# Side-chain chemistry at a nanobody interface with Gp52

The site on Gp52 considered here poses a problem of mixed chemistry. Its β-strands place greasy side chains beside charged ones and expose backbone groups that need hydrogen-bond partners. A binder has to cover the nonpolar surface while repaying the polar groups for the water they lose. No binding measurements were made, and every structure and effect described here comes from computational prediction.

Target sequence: MSVITDRFEAVDESGNKYNVVVRQDVIDTSTFAEQSSELSLKEYRLSNGEPLNRVSENVFRLVRSGVEITRI

Starting nanobody: QVQLVESGGGSVQAGGSLRLSCVASGDTFRIEFLGWFRQAPGKEREGVAALRTSDGSTYYADSVKGRFTVSLDNAKNTVYLQMNSLKPEDTALYYCAAVARAPGSSDPKIYDGYWGQGTQVTVSA

Folding the sequences together gives this model.
Amino acid sequence: MSVITDRFEAVDESGNKYNVVVRQDVIDTSTFAEQSSELSLKEYRLSNGEPLNRVSENVFRLVRSGVEITRI
Amino acid sequence: QVQLVESGGGSVQAGGSLRLSCVASGDTFRIEFLGWFRQAPGKEREGVAALRTSDGSTYYADSVKGRFTVSLDNAKNTVYLQMNSLKPEDTALYYCAAVARAPGSSDPKIYDGYWGQGTQVTVSA
């Protein structure tokens, strides 16, 4: 079950501002190869729920539109 | 960065088959898991099937075992979902998803999730 672990503002090239929510979960991957393992998964979304894909440390891309936004 | 583009969705009658494709591009060597999620109207997103890229091991949700097969073509960086014996309850928006090591991270336990835009599958009774 994922929980919100961070929130921050970001801005696009036009100066529009966005509120980003970071969700984090611990994923059990042991079912894949009989090996016990866990990993920490981060997901980024706008506060309205739209998914973001992380491009670099501070840059994210809106999945739906392709617009890039940068953490302030 | 990792980019994911799905295709292959459509409408089919119950009992039919469809094959979804998802092409991964960019830093694909960072990807440790590729798979499929789905979301039906009014329901939460659920995992359907996934594959670990290092050894090809697979996971399937109980509701799709025996009917769906996930596979990977490494040469094309493409994961497939073969869906057979489709039922109306399989109707959903299907998303390709990847779990990849975070770019530039010194923490080996941190992974980022990546999503495609989704492809619609509709199964008529």

Residues are numbered sequentially along each chain, not by an antibody scheme. In the starting model, the binder's CDR3 pairs backbone to backbone with the target's Ser40 and Lys42 and reaches across to its Asn53 and Arg54, while CDR1 and CDR2 gather around the target's Phe32. Each mutant of the nanobody is compared with the parent, meaning the best design up to that point.

## CDR2 and the contacts with target Arg54

The mutant T58W + D112L + Y114S is predicted to bind far more weakly. In the parent, CDR2 Thr58 only grazes the target, CDR3 Asp112 forms a salt bridge with the target's Arg54, and neighboring Tyr114 packs against the target's Asn53 and Arg54. The mutant cannot be placed reliably. Removing both a charge and a ring around Arg54 is a plausible cause, though the substitutions cannot be separated.

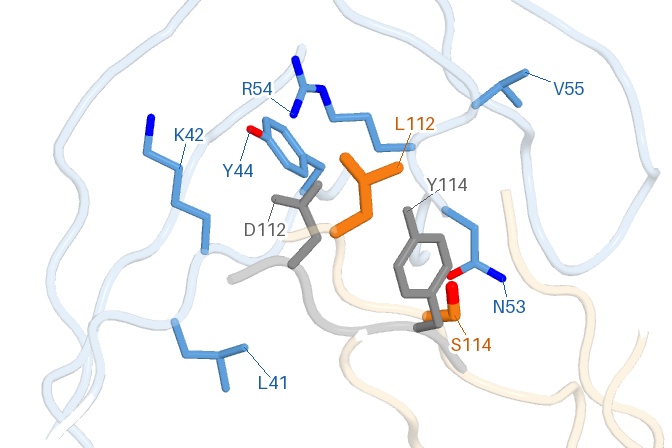
D112L and Y114S are laid onto the parent's pose near target Asn53 and Arg54, with old side chains gray, new ones orange and target residues blue. The close-ups each come from a single predicted structure, whose polar contacts are dashed; only those that persist from model to model count as bonds in the text.

With F33L + D55G + Y114W, predicted binding is weaker. The binder's Phe33, in CDR1, had packed against target Thr29, Phe32 and Leu39, whereas its Asp55, in CDR2, had no lasting contact. Tryptophan keeps position 114 aromatic but lacks tyrosine's hydroxyl. With no dependable pose, the responsible change remains unknown.

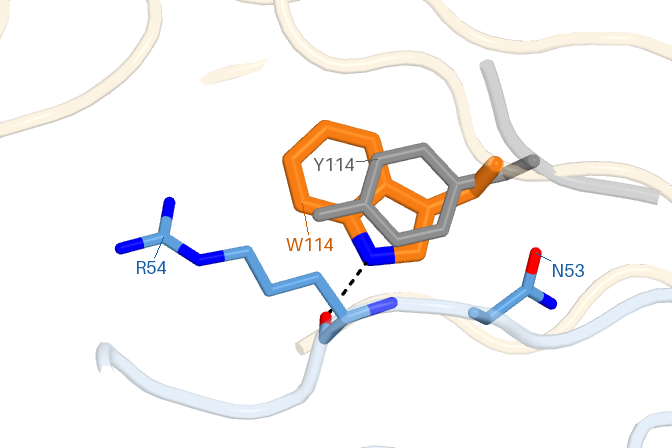
Y114W is shown beside target Asn53 and Arg54.

R52Y alone is expected to reduce affinity sharply. Arg52 of CDR2 lies against the target's Phe32 and hydrogen-bonds to the backbone of its Thr29. The mutant's placement is uncertain, but a rigid tyrosine probably cannot match arginine's flexible reach and donor groups.

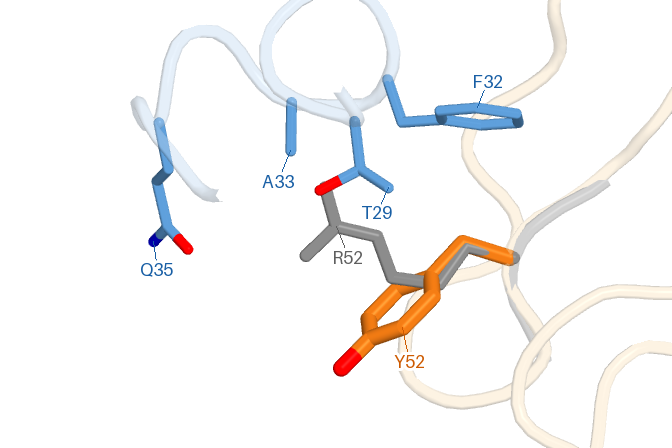
R52Y is laid onto the parent's pose near target Thr29 and Phe32.

## CDR3 along the target strand

G113R + Y114F is predicted to stabilize the complex and becomes the parent. Gly113 offered only a backbone hydrogen bond to the target's Lys42. Arginine keeps it, packs against target Leu41 and Glu43, and forms a salt bridge with Glu43. Phe114 still touches target Asn53 but gives up the packing and hydrogen bond to Arg54, and the binder's Phe33 and Ala50 also lose contacts. The arginine is therefore the likelier source of the gain, although it is not tested alone.

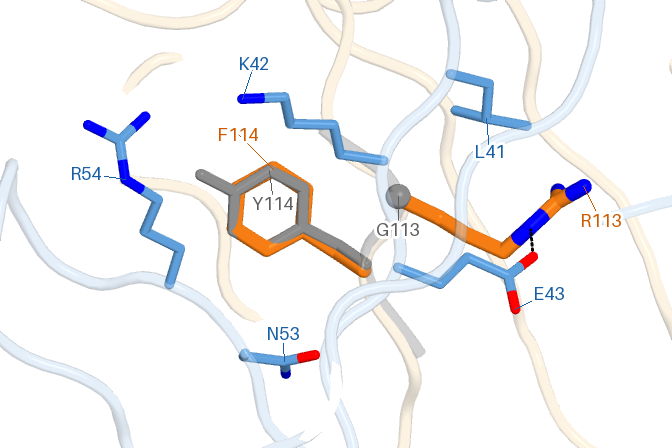
G113R and Y114F are shown with target Leu41, Glu43, Asn53 and Arg54.

Predicted binding is much weaker for V99M + D112N, which yields no trustworthy model of the complex. The binder's Val99, in CDR3, had rested on the target's Leu41, and methionine offers a longer nonpolar chain there. Asparagine preserves the shape of Asp112 but lacks the charge needed for a salt bridge with target Arg54.

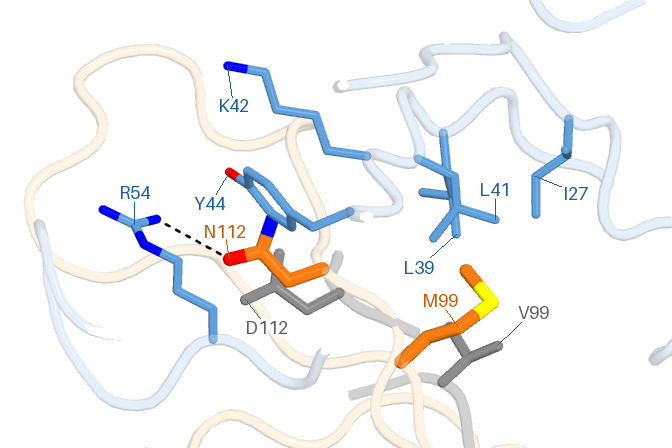
V99M and D112N are shown with target Ile27, Leu41, Tyr44 and Arg54.

Y59L + K109A + Y111N is predicted to diminish binding. In CDR2, Leu59 packs on target Thr31 and Phe32, where tyrosine made only glancing contact. In CDR3, Ala109 bonds to the backbone of target Ser40 but forfeits lysine's salt bridge with Glu38. Asn111 retains the strand pairing while losing tyrosine's packing on target Ile27 and Leu41. The CDR3 losses appear to outweigh the added contacts.

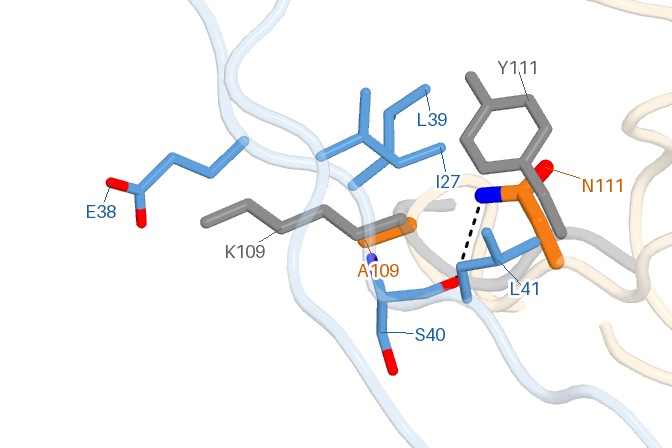
K109A and Y111N are shown with target Ile27, Glu38, Ser40 and Leu41.

R113H + F114Q is also expected to reduce affinity. His113 still packs on target Leu41 and Glu43 but, being shorter and mostly neutral, forms no salt bridge. Gln114 keeps the contact with target Asn53 and recovers a hydrogen bond to the Arg54 backbone, and framework Arg45 pairs with target Glu43. These gains seemingly do not repay the lost charge and ring.

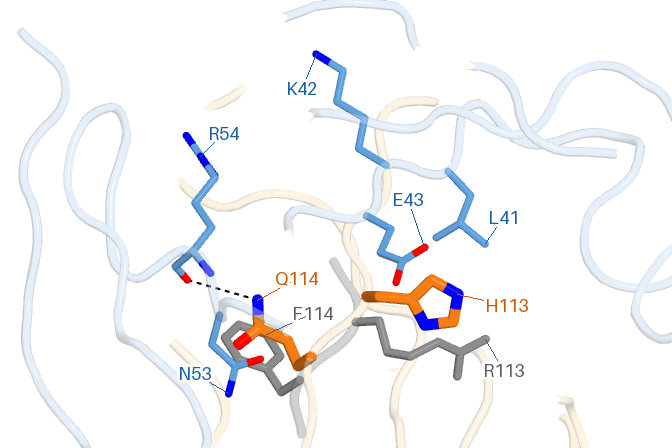
R113H and F114Q are shown with target Glu43, Asn53 and Arg54.

S57F + P103I + F114Y is predicted to boost binding, and all three substitutions are carried forward. In CDR2, Ser57 had no persistent contact in the parent, whereas Phe57 packs on the target's Thr31. In CDR3, Ile103 reaches target Ser56, where proline merely brushed Arg54. The restored Tyr114 again packs on target Arg54 and hydrogen-bonds to its backbone. Each change adds contact, so the credit cannot be assigned to one.

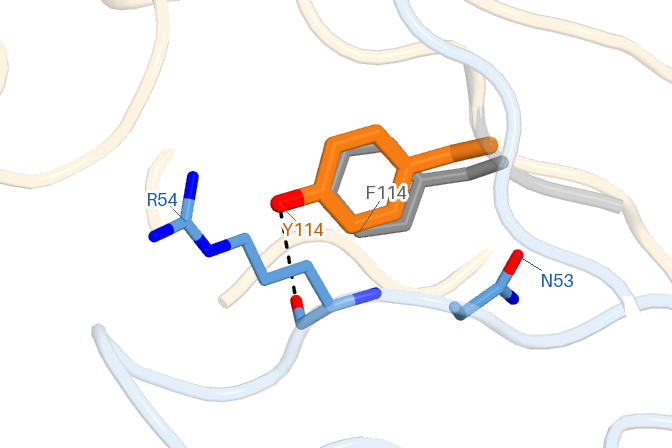
F114Y is shown beside target Asn53 and Arg54.

Made alone, V99M gives a mutant that is predicted to bind more tightly and takes over as parent. Like valine, Met99 packs on the target's Leu41, and the binder's Tyr59 and Ile103 gain contacts with target Phe32 and Arg54, respectively. The flexible chain may fit this nonpolar surface better. The result also points to D112N as the liability in the earlier pair, though the parent has since changed.

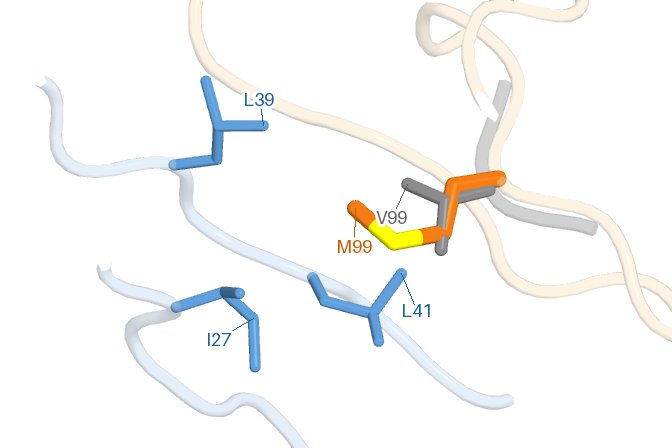
V99M is shown with target Ile27, Leu39 and Leu41.

## Binder position 111 and target Leu39

Y111G is predicted to destabilize the complex severely. Glycine keeps the backbone hydrogen bonds to target Ser40 and Lys42, but the packing on Leu39 disappears with the ring. Backbone pairing thus seems insufficient without a side chain covering the adjacent nonpolar surface, and glycine may also loosen the strand.

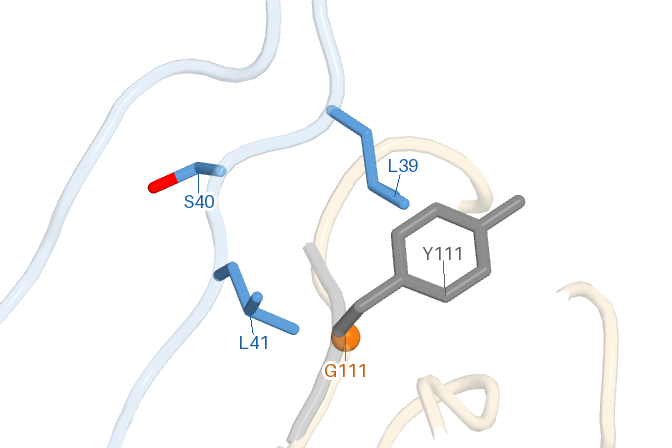
Y111G is shown with target Leu39, Ser40 and Leu41.

For F57S + Y111P + Y114Q, predicted binding is far weaker, and no convincing pose emerges. The binder gives up the rings that lay on target Phe32 and Ala33 (Phe57), Leu39 (Tyr111), and Asn53 and Arg54 (Tyr114). Proline also lacks the amide hydrogen that position 111 would donate in strand pairing.

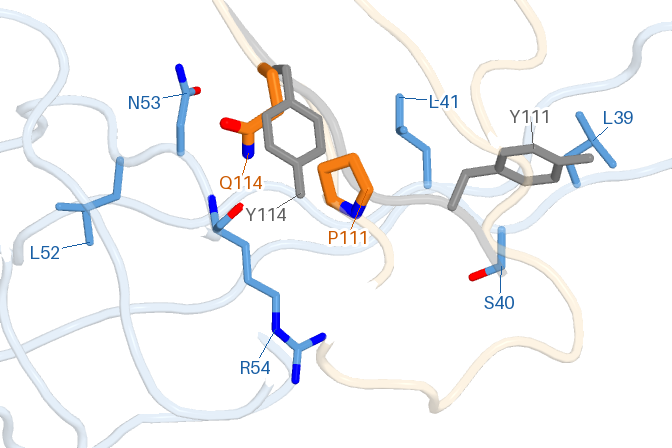
Y111P and Y114Q are laid onto the parent's pose near target Leu39, Ser40, Asn53 and Arg54.

I110V + Y111L is expected to enhance affinity and is adopted as the parent. Val110 packs on the target's Lys42 as isoleucine did, and Leu111 preserves both the Leu39 contact and the backbone pairing. Nearby, the binder's Met99 now reaches target Ile27, and its Asp112 hydrogen-bonds to target Tyr44. The smaller side chains may let the loop settle more closely, and an aromatic ring is evidently not required at 111.

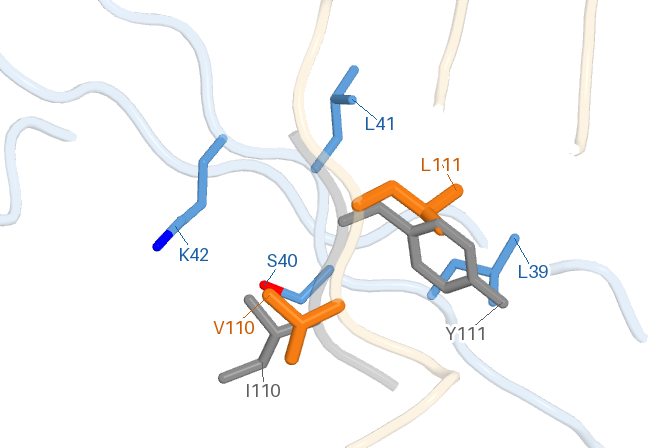
I110V and Y111L are shown with target Leu39, Ser40, Leu41 and Lys42.

## The strand from target Leu39 to Glu43 and its flanks

F57H + R113N + Y114D is predicted to diminish binding greatly. It puts smaller, polar side chains where the binder's Phe57 met target Phe32, Arg113 paired with target Glu43, and Tyr114 covered target Asn53 and Arg54. The model settles on no clear arrangement, so the individual costs are unknown.

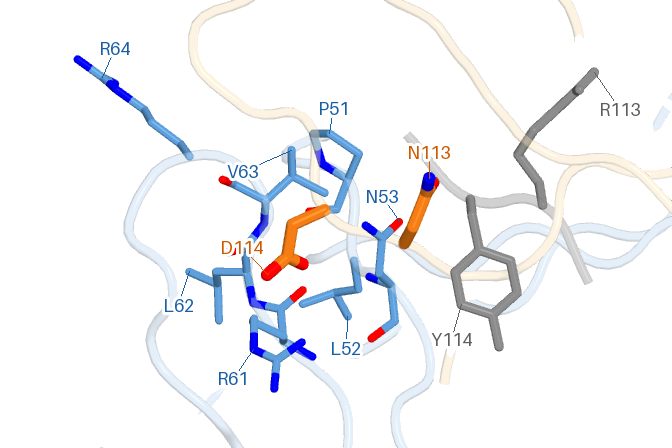
R113N and Y114D are laid onto the parent's pose, with target Pro51, Asn53, Val63 and Arg64 among the residues drawn.

The mutant R113P + Y114D is predicted to bind much more weakly. Pro113 still touches target Leu41 but loses the Glu43 salt bridge and, having no amide hydrogen, the backbone bond to Lys42. Asp114 contacts only target Asn53 and, despite its charge, does not pair with Arg54.

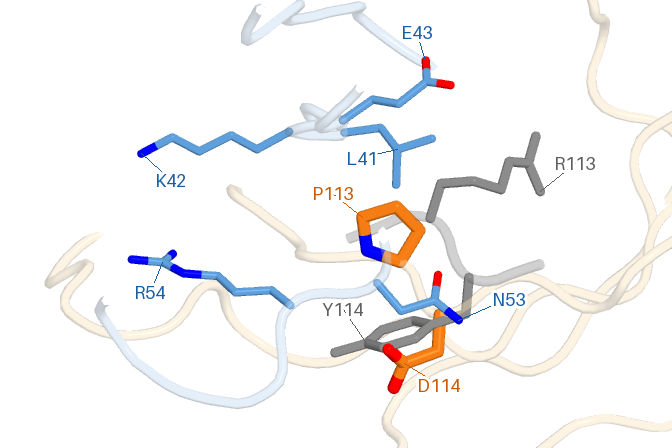
R113P and Y114D are shown with target Leu41, Lys42, Glu43, Asn53 and Arg54.

A large reduction in affinity is expected from R52Y + L111V + R113Y. The binder's Tyr52 still packs on target Phe32, so its contacts reveal no defect, although this substitution was costly alone. The shorter Val111 touches target Leu41 instead of Leu39, and Tyr113 keeps arginine's packing without its salt bridge. The binder's Met99 and Asp112 also lose their contacts with target Ile27 and Tyr44.

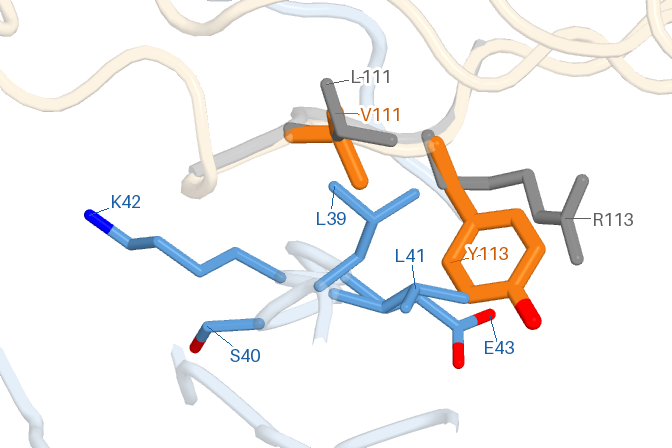
L111V and R113Y are shown with target Leu39, Leu41 and Glu43.

K109R leaves predicted binding essentially unchanged, and the parent is retained. Both side chains pack on the target's Leu39 while the backbone bonds to its Ser40, suggesting that either long, basic residue serves.

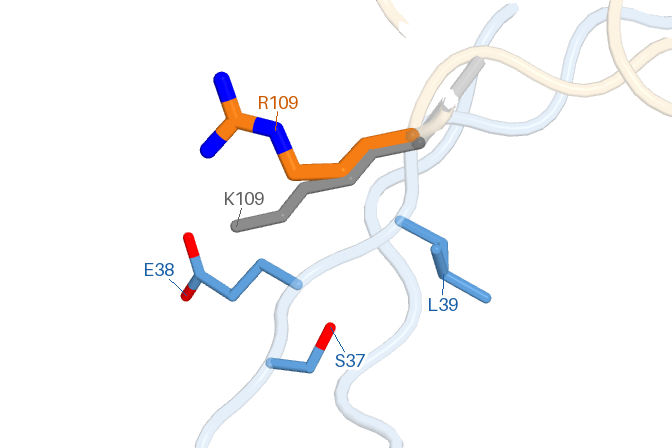
K109R is shown with target Ser37, Glu38 and Leu39.

L111F + Y114T is predicted to destabilize the complex. Phe111 makes the same contacts as leucine, whereas Thr114 keeps target Asn53 but loses both the packing and the hydrogen bond at Arg54. The contacts implicate position 114, although a cost from the bulkier Phe111 cannot be excluded.

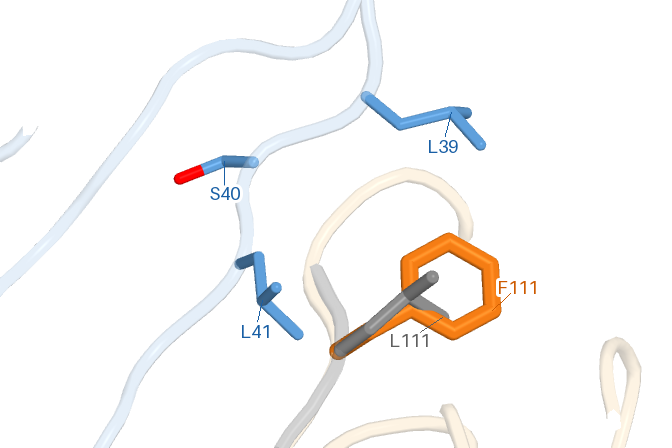
L111F is shown with target Leu39, Ser40 and Leu41.

## What the site asks of a binder

The best design overall carries S57F + V99M + P103I + I110V + Y111L + G113R. Its interface is modelled with confidence, and its predicted binding is far stronger than that of the starting nanobody.

Final sequence: QVQLVESGGGSVQAGGSLRLSCVASGDTFRIEFLGWFRQAPGKEREGVAALRTSDGFTYYADSVKGRFTVSLDNAKNTVYLQMNSLKPEDTALYYCAAMARAIGSSDPKVLDRYWGQGTQVTVSA

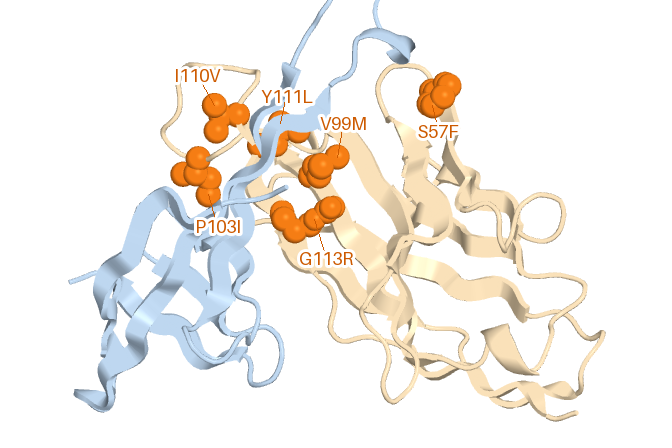
The final complex is shown with the target in pale blue, the binder in pale orange and the side chains that differ from the start as orange spheres.

The predictions favor a CDR3 whose backbone, at positions 109, 111 and 113, pairs with target Ser40 and Lys42, and whose side chains match the surrounding chemistry. The target's Ile27, Leu39 and Leu41 are best covered by the binder's Met99 and a substantial nonpolar residue at 111, with leucine in the best design. Its charges are best answered by Arg113 opposite Glu43 and Asp112 opposite Arg54, with Tyr114 adding packing and a hydrogen bond there. Around target Phe32, the models favor keeping the binder's Arg52, and they accommodate Phe57. Lysine and arginine serve equally at 109.

The changes to avoid are tyrosine at 52, glycine at 111, proline within the paired strand, loss of charge at 112 or 113, and nonaromatic residues at 114. Only the first two are tested singly; the rest are inferred from mutants with several substitutions.